Scientist: A lone tryptophan marks this largely helical site on a polysaccharide biosynthesis protein from Ornithinimicrobium.

The target is: MDGVREQIEGKVVLVTGAGGSVGAELCRQIALHNPARLVMLDHDDSRLMESWLSLPAPSPARWHDLLLGDIRDLGALCQLVGPVHPDVVFHAAMLSDRGLLEHFPREGFLTNVNGTRNVLEASTLAGVGLFVHVSSSAAADNGSVLGQTLQMAEEMTARWARDGMGRYLSVRLGERPSGRRTAAAGLAEVCRQLLSVTASGFDGVVVDATADSPSPQGLFAPGFPAVP

The starting minibinder is: GLNKEFKKEVLEKEDKFHEKTRKINKEMRKLRKNRGKISDEEFRKMLEKLIKELDKITDEFEEGLDEVFEKYEKEEDED

The two are predicted to dock like this:
Amino acid sequence: MDGVREQIEGKVVLVTGAGGSVGAELCRQIALHNPARLVMLDHDDSRLMESWLSLPAPSPARWHDLLLGDIRDLGALCQLVGPVHPDVVFHAAMLSDRGLLEHFPREGFLTNVNGTRNVLEASTLAGVGLFVHVSSSAAADNGSVLGQTLQMAEEMTARWARDGMGRYLSVRLGERPSGRRTAAAGLAEVCRQLLSVTASGFDGVVVDATADSPSPQGLFAPGFPAVP
Amino acid sequence: GLNKEFKKEVLEKEDKFHEKTRKINKEMRKLRKNRGKISDEEFRKMLEKLIKELDKITDEFEEGLDEVFEKYEKEEDED
């Protein structure tokens, strides 16, 4: 679908969590659609550098498009993002280890919930028109810290959309197929599906990227988060 | 998983934070929309005021959140 290119070509695109496995793959795929700039943000300098070096040549991400920052710090984040003036934000930064987050629930909350709030706020102040929260199928797990913090981030993103901040949505990456495909091929496929869903015009909803016909899943009604 | 009462209290504080910052974000959009109708000095002055108000709201929220975390960290051993 040429809709992905229309969303990206000629645009300033910011990816948070650009050094993570999902963020790095998103950056590689976004780079193929000719953005005006690809701006890559992560707090881990080694992973950010590895991600940047993995981009196809010629790269739309220059040295000065690498932003070293922590999404848990709103003031610093606003200082990094404001001058970028992104048209599109892919927010992929998160803590994702289910077992570790059970041991460190405060860290899960501070990164996955507060961090998402900070990126939403910085994006809104910068005038971002398209915001994509990269969530995961783990958000369906009401019993885990990971799932609960992702659900809270999804609900927050939908709230920003309802307030007229722009086109803001969450996309849950599907679980990778366990069949004959390699882990790398599975990641590439889910990121392609994420970009395709992003191009489909959804707004203010949570979308499952693996559906044969992408549709809102768990569409939130006003008065959201039900405590189970 | 997260404690049910912890979730409820955090979401209540997040809702209040959102309502307060929503006003700031709407004023910021108005300010950007009217950029050409006011001087550079007026724009900077209004922007600085909004950012100061956001900083204050954020500090209050983070302080309130720390109190909730402290309350439920003491209760974790009872689960």

Colleague: Every structure and outcome here is computed rather than measured.

Scientist: Does the binder swap Glu62Asp favour or disfavour binding?

Colleague: It is predicted to favour it. On the binder's second helix, Glu62 only grazes target Arg117, whereas Asp62 forms a salt bridge with it. The shorter side chain apparently places the charge better. This design becomes the parent sequence.

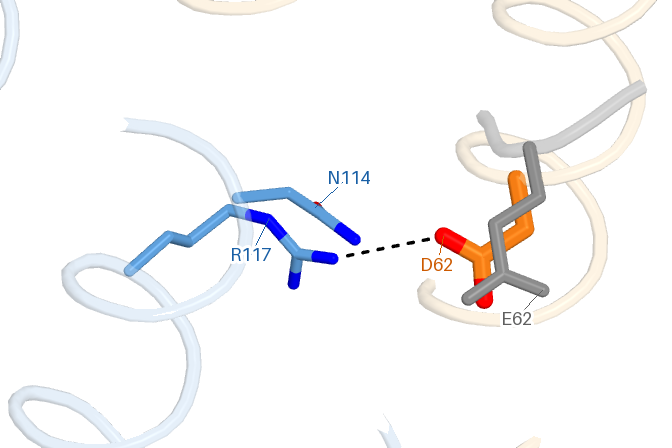
Glu62Asp near target Asn114 and Arg117, with the old side chain gray, the new one orange and target residues blue. Throughout, dashed lines are the polar contacts of just the one model drawn; a bond that most other predictions lack is treated as absent in the text.

Scientist: Would Leu2His with Arg29Gln bind any differently from the parent sequence?

Colleague: Yes, more weakly in the prediction, so the parent stays. In the binder's opening loop, Leu2 packs against target Val145 and Gln148, but histidine finds no stable contact. The binder shifts, and its Gly1 loses hydrogen bonds to target Glu102 and Gly143. Gln29, on the first helix, still meets target Met165, so the loop is the likelier culprit.

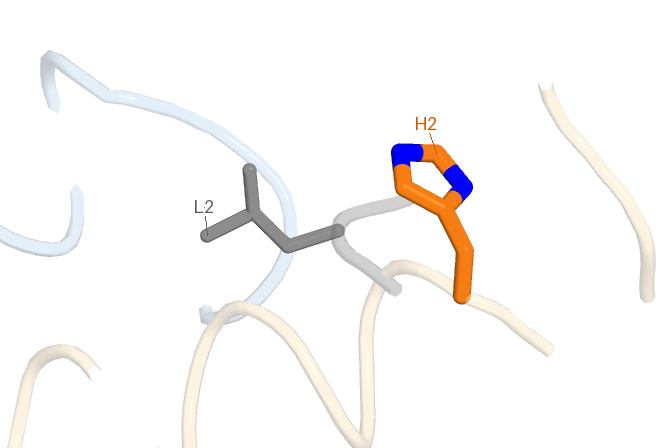
Leu2His, with the old binder laid onto the new pose and no target residue close enough to draw.

Scientist: Could Leu2Gly with Phe69Met cost the binder some grip?

Colleague: Yes, the modelled grip loosens, and both are dropped. Met69, on the second helix, keeps phenylalanine's contacts with target Arg106 and Phe109. Gly2 makes no lasting contact, and Gly1 again loses its hydrogen bonds. That suggests leucine anchors the loop, though neither swap is tested alone.

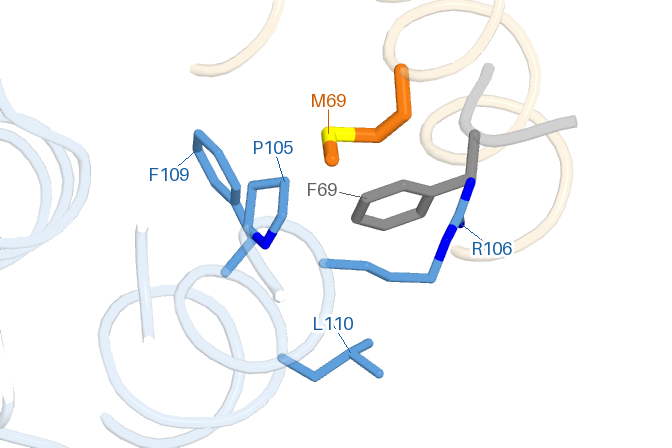
Phe69Met near target Pro105, Arg106, Phe109 and Leu110.

Scientist: Is Leu2Val with Phe69Arg favourable or unfavourable?

Colleague: Strongly unfavourable, by prediction, and neither is kept. No reliable bound arrangement emerges, so there are no new contacts to read. Valine may be too short to replace leucine, and arginine may be repelled by target Arg106.

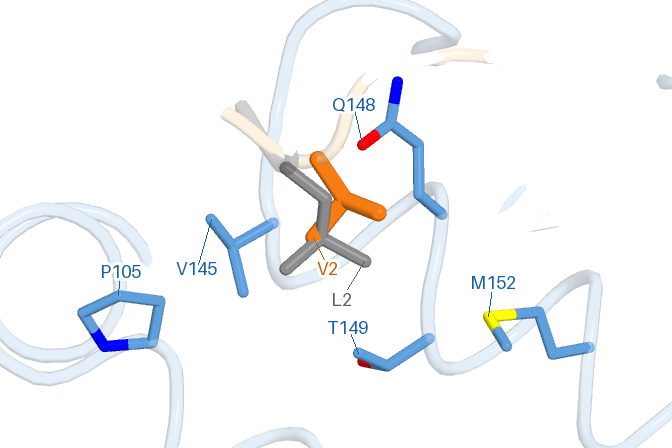
Leu2Val near target Pro105, Val145, Gln148, Thr149 and Met152.

Scientist: What would you expect Arg32His to do to binding strength?

Colleague: Probably strengthen it greatly. Near the end of the first helix, Arg32 hydrogen-bonds to the backbone of target Thr124 and Leu125. His32 bonds to the backbone of Leu125 and Gly127 instead, and adds packing against target Ala126. Binder Leu47 and Ile51 also settle onto Leu125, so the compact ring may allow a closer fit. This is the new parent sequence.

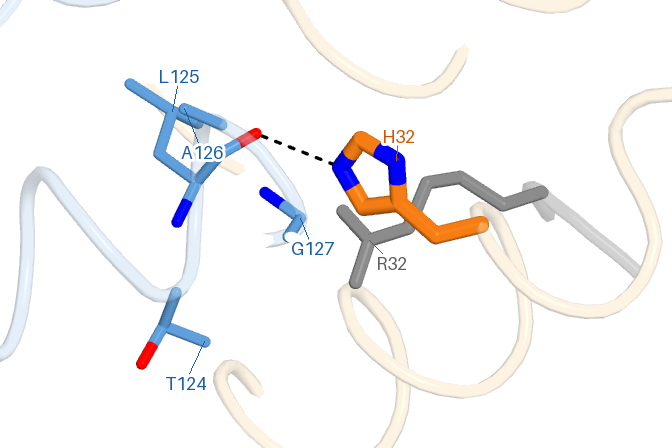
Arg32His near target Thr124, Leu125, Ala126 and Gly127.

Scientist: Does Asn25Glu help or hinder binding?

Colleague: It is predicted to hinder it severely, and is discarded. Asn25, on the first helix, hydrogen-bonds to target Glu121 and rests against Thr124 and Met165. With glutamate, no dependable complex emerges, plausibly because two negative charges would face each other.

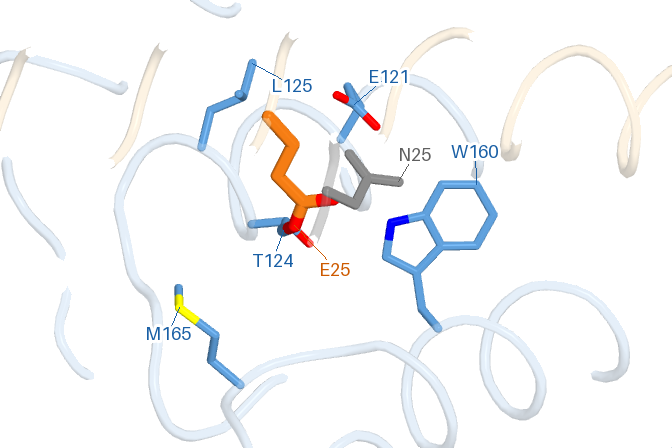
Asn25Glu near target Glu121, Thr124, Leu125, Trp160 and Met165.

Scientist: Would Leu54Ala change how the design binds?

Colleague: Yes, it is expected to bind far more weakly, so leucine stays. From the second helix, Leu54 packs against target Leu74 and Glu121, while alanine merely brushes Glu121. Binder Leu47 also loses target Leu125. The site seems to need hydrophobic bulk here.

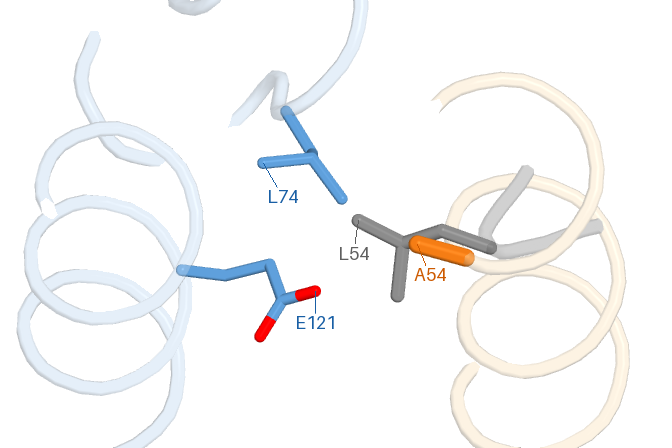
Leu54Ala near target Leu74 and Glu121.

Scientist: Could Glu14Val with Phe61Glu loosen the grip?

Colleague: Yes, the predicted grip loosens sharply, and the parent stands. Glu14 on the first helix forms a salt bridge with target Arg117, and Phe61 on the second lies against that arginine. Val14 touches target Met156 and Trp160 but cannot form the bridge, while Glu61 hardly reaches Arg117. The binder also shifts, and either swap could be responsible.

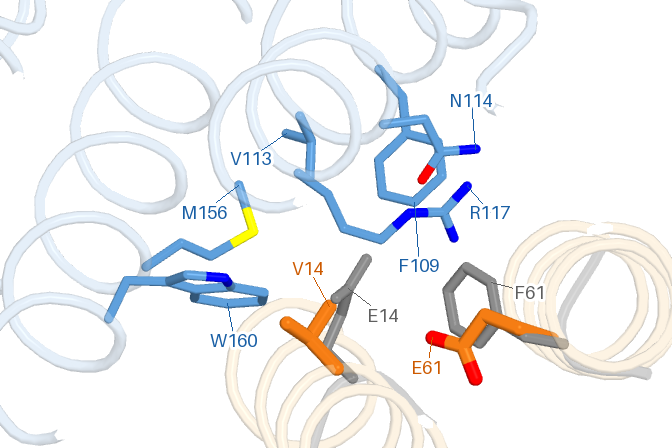
Glu14Val and Phe61Glu near target Phe109, Val113, Asn114, Arg117, Met156 and Trp160.

Scientist: How do Asn25Tyr and Leu65Arg rate for binding?

Colleague: Very unfavourably in the prediction, so neither carries forward. Tyr25 retains the hydrogen bond to target Glu121 but trades Thr124 and Met165 for Trp160. On the second helix, Arg65 keeps leucine's contact with target Phe109 and gains a hydrogen bond to Asn114, yet brings positive charge close to Arg117. Repulsion, tyrosine's bulk or both may outweigh the gains.

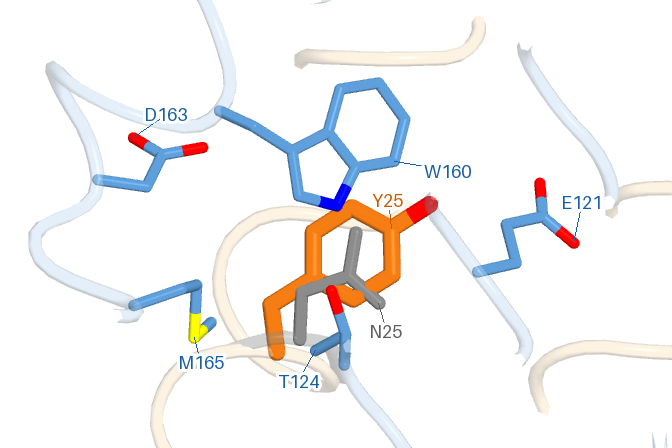
Asn25Tyr near target Glu121, Thr124, Trp160, Asp163 and Met165.

Scientist: What should Leu11Phe with Asp15Glu do to binding?

Colleague: Probably weaken it, so the parent is retained. Both sit on the first helix. Phe11 leaves target Met152 for Phe224, and Glu15 gives up aspartate's salt bridge to target Arg159. Binder Glu14 picks up a bridge to Arg159, apparently without making up the loss.

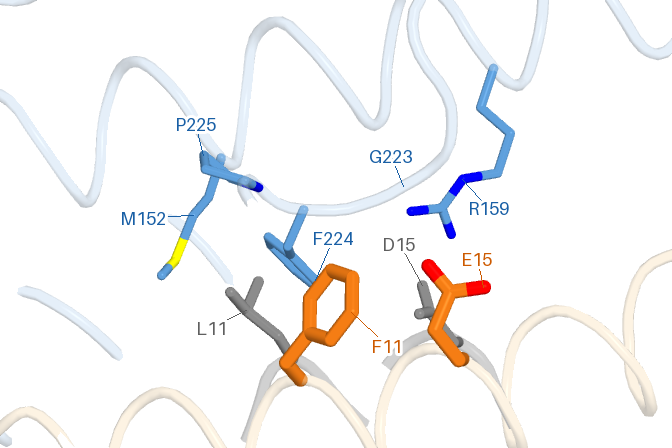
Leu11Phe and Asp15Glu near target Met152, Arg159, Gly223, Phe224 and Pro225.

Scientist: Does Phe17Tyr with Ile51Ala favour or disfavour binding?

Colleague: The prediction favours it, and both enter the parent sequence. On the first helix, Tyr17 still packs against target Arg117 and adds hydrogen bonds to Arg117 and Glu121. On the second, Ala51 keeps isoleucine's contact with target Leu125. The new hydroxyl is a plausible explanation, but the swaps are not separated.

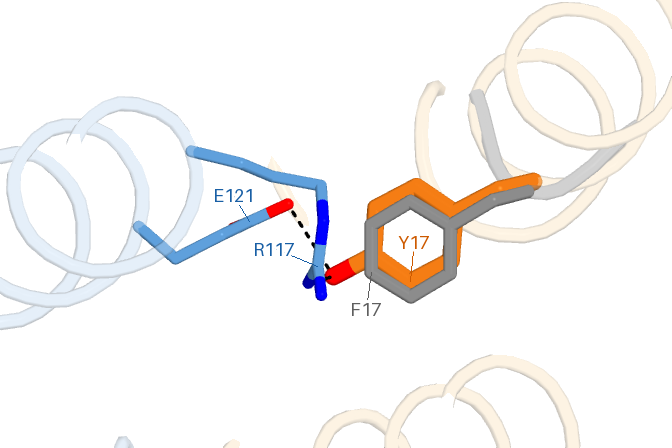
Phe17Tyr near target Arg117 and Glu121.

Scientist: Would Lys7Ile bind any differently?

Colleague: No, essentially no differently as modelled, so lysine remains. Both side chains pack against target Met152 from the first helix, suggesting that lysine's hydrocarbon stem already does the job.

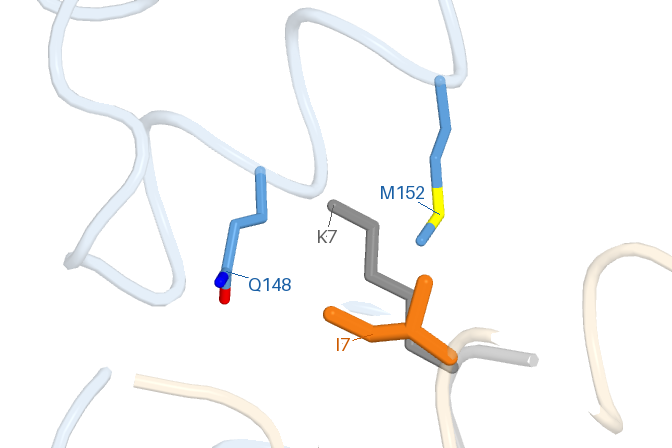
Lys7Ile near target Gln148 and Met152.

Scientist: Could Phe6Val cost some grip?

Colleague: No, the predicted grip stays about as before, and the parent is unchanged. Early in the first helix, Phe6 touches target Phe109, while valine has no consistent partner. Binder Val10, Leu65 and Phe69 also cover Phe109 in the parent, perhaps making this contact dispensable.

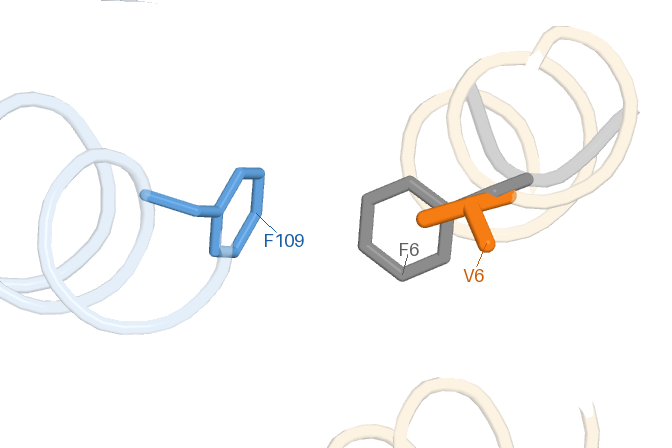
Phe6Val near target Phe109.

Scientist: Is Asn25Phe favourable or unfavourable?

Colleague: Unfavourable, as computed, so asparagine stays. The ring packs against target Glu121, Thr124, Trp160 and Met165 but cannot hydrogen-bond to Glu121. Binder Glu14, Ala51 and Leu54 also lose packing contacts. Since the tyrosine design keeps that bond and still fares badly, size may matter alongside polarity.

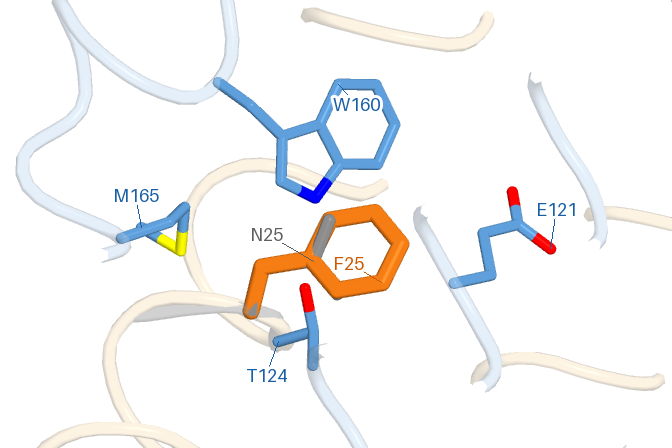
Asn25Phe near target Glu121, Thr124, Trp160 and Met165.

Scientist: What would you expect from Leu11Arg with Arg29Tyr?

Colleague: Probably no real change in binding, and neither is adopted. Arg11 exchanges leucine's packing on target Met152 for a salt bridge to Glu155. Tyr29 stays against target Met165 but loses arginine's hydrogen bond to the Gly164 backbone. Gains and losses may cancel.

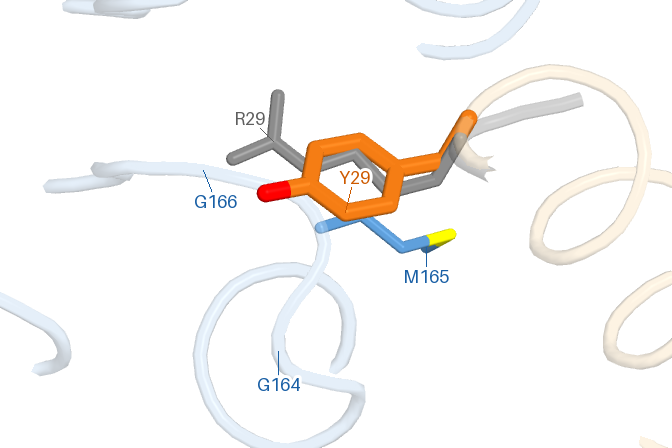
Arg29Tyr near target Gly164, Met165 and Gly166.

Scientist: Which design comes out best overall?

Colleague: The one carrying Glu62Asp, Arg32His, Phe17Tyr and Ile51Ala. It is predicted to bind far better than the start, with a confidently modelled interface.

Its sequence is: GLNKEFKKEVLEKEDKYHEKTRKINKEMRKLHKNRGKISDEEFRKMLEKLAKELDKITDEFDEGLDEVFEKYEKEEDED

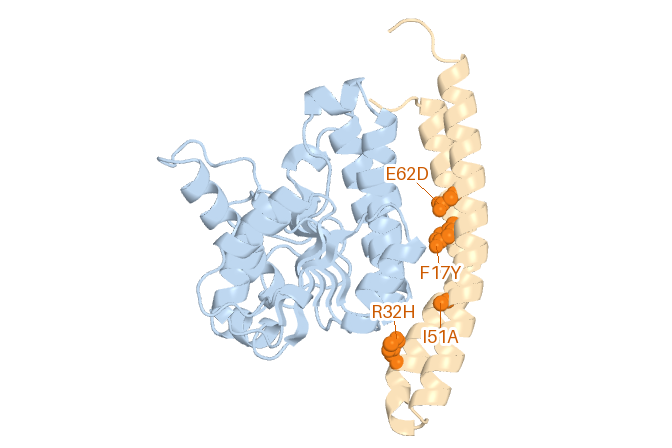
The whole final complex, with the target pale blue, the binder pale orange and side chains that differ from the start as orange spheres.

Scientist: So what does this target want from a binder?

Colleague: The predictions favour surrounding target Arg117 with acids and aromatic rings: binder Asp62, Glu14, Tyr17 and Phe61. They also favour His32 against the target backbone around Gly127, a small, neutral Asn25 facing target Glu121, and bulky Leu54 against target Leu74.

Paired swaps give more tentative support to binder Leu2 anchoring the opening loop, Asp15 bridging to target Arg159, and hydrophobic Leu65 and Phe69 covering target Phe109. Binder positions 6, 7 and 51 look more forgiving. The predictions argue against an acid or a large ring at 25, trimming 54 to alanine and, less certainly, placing positive charge at 65 or 69 beside the target's arginines.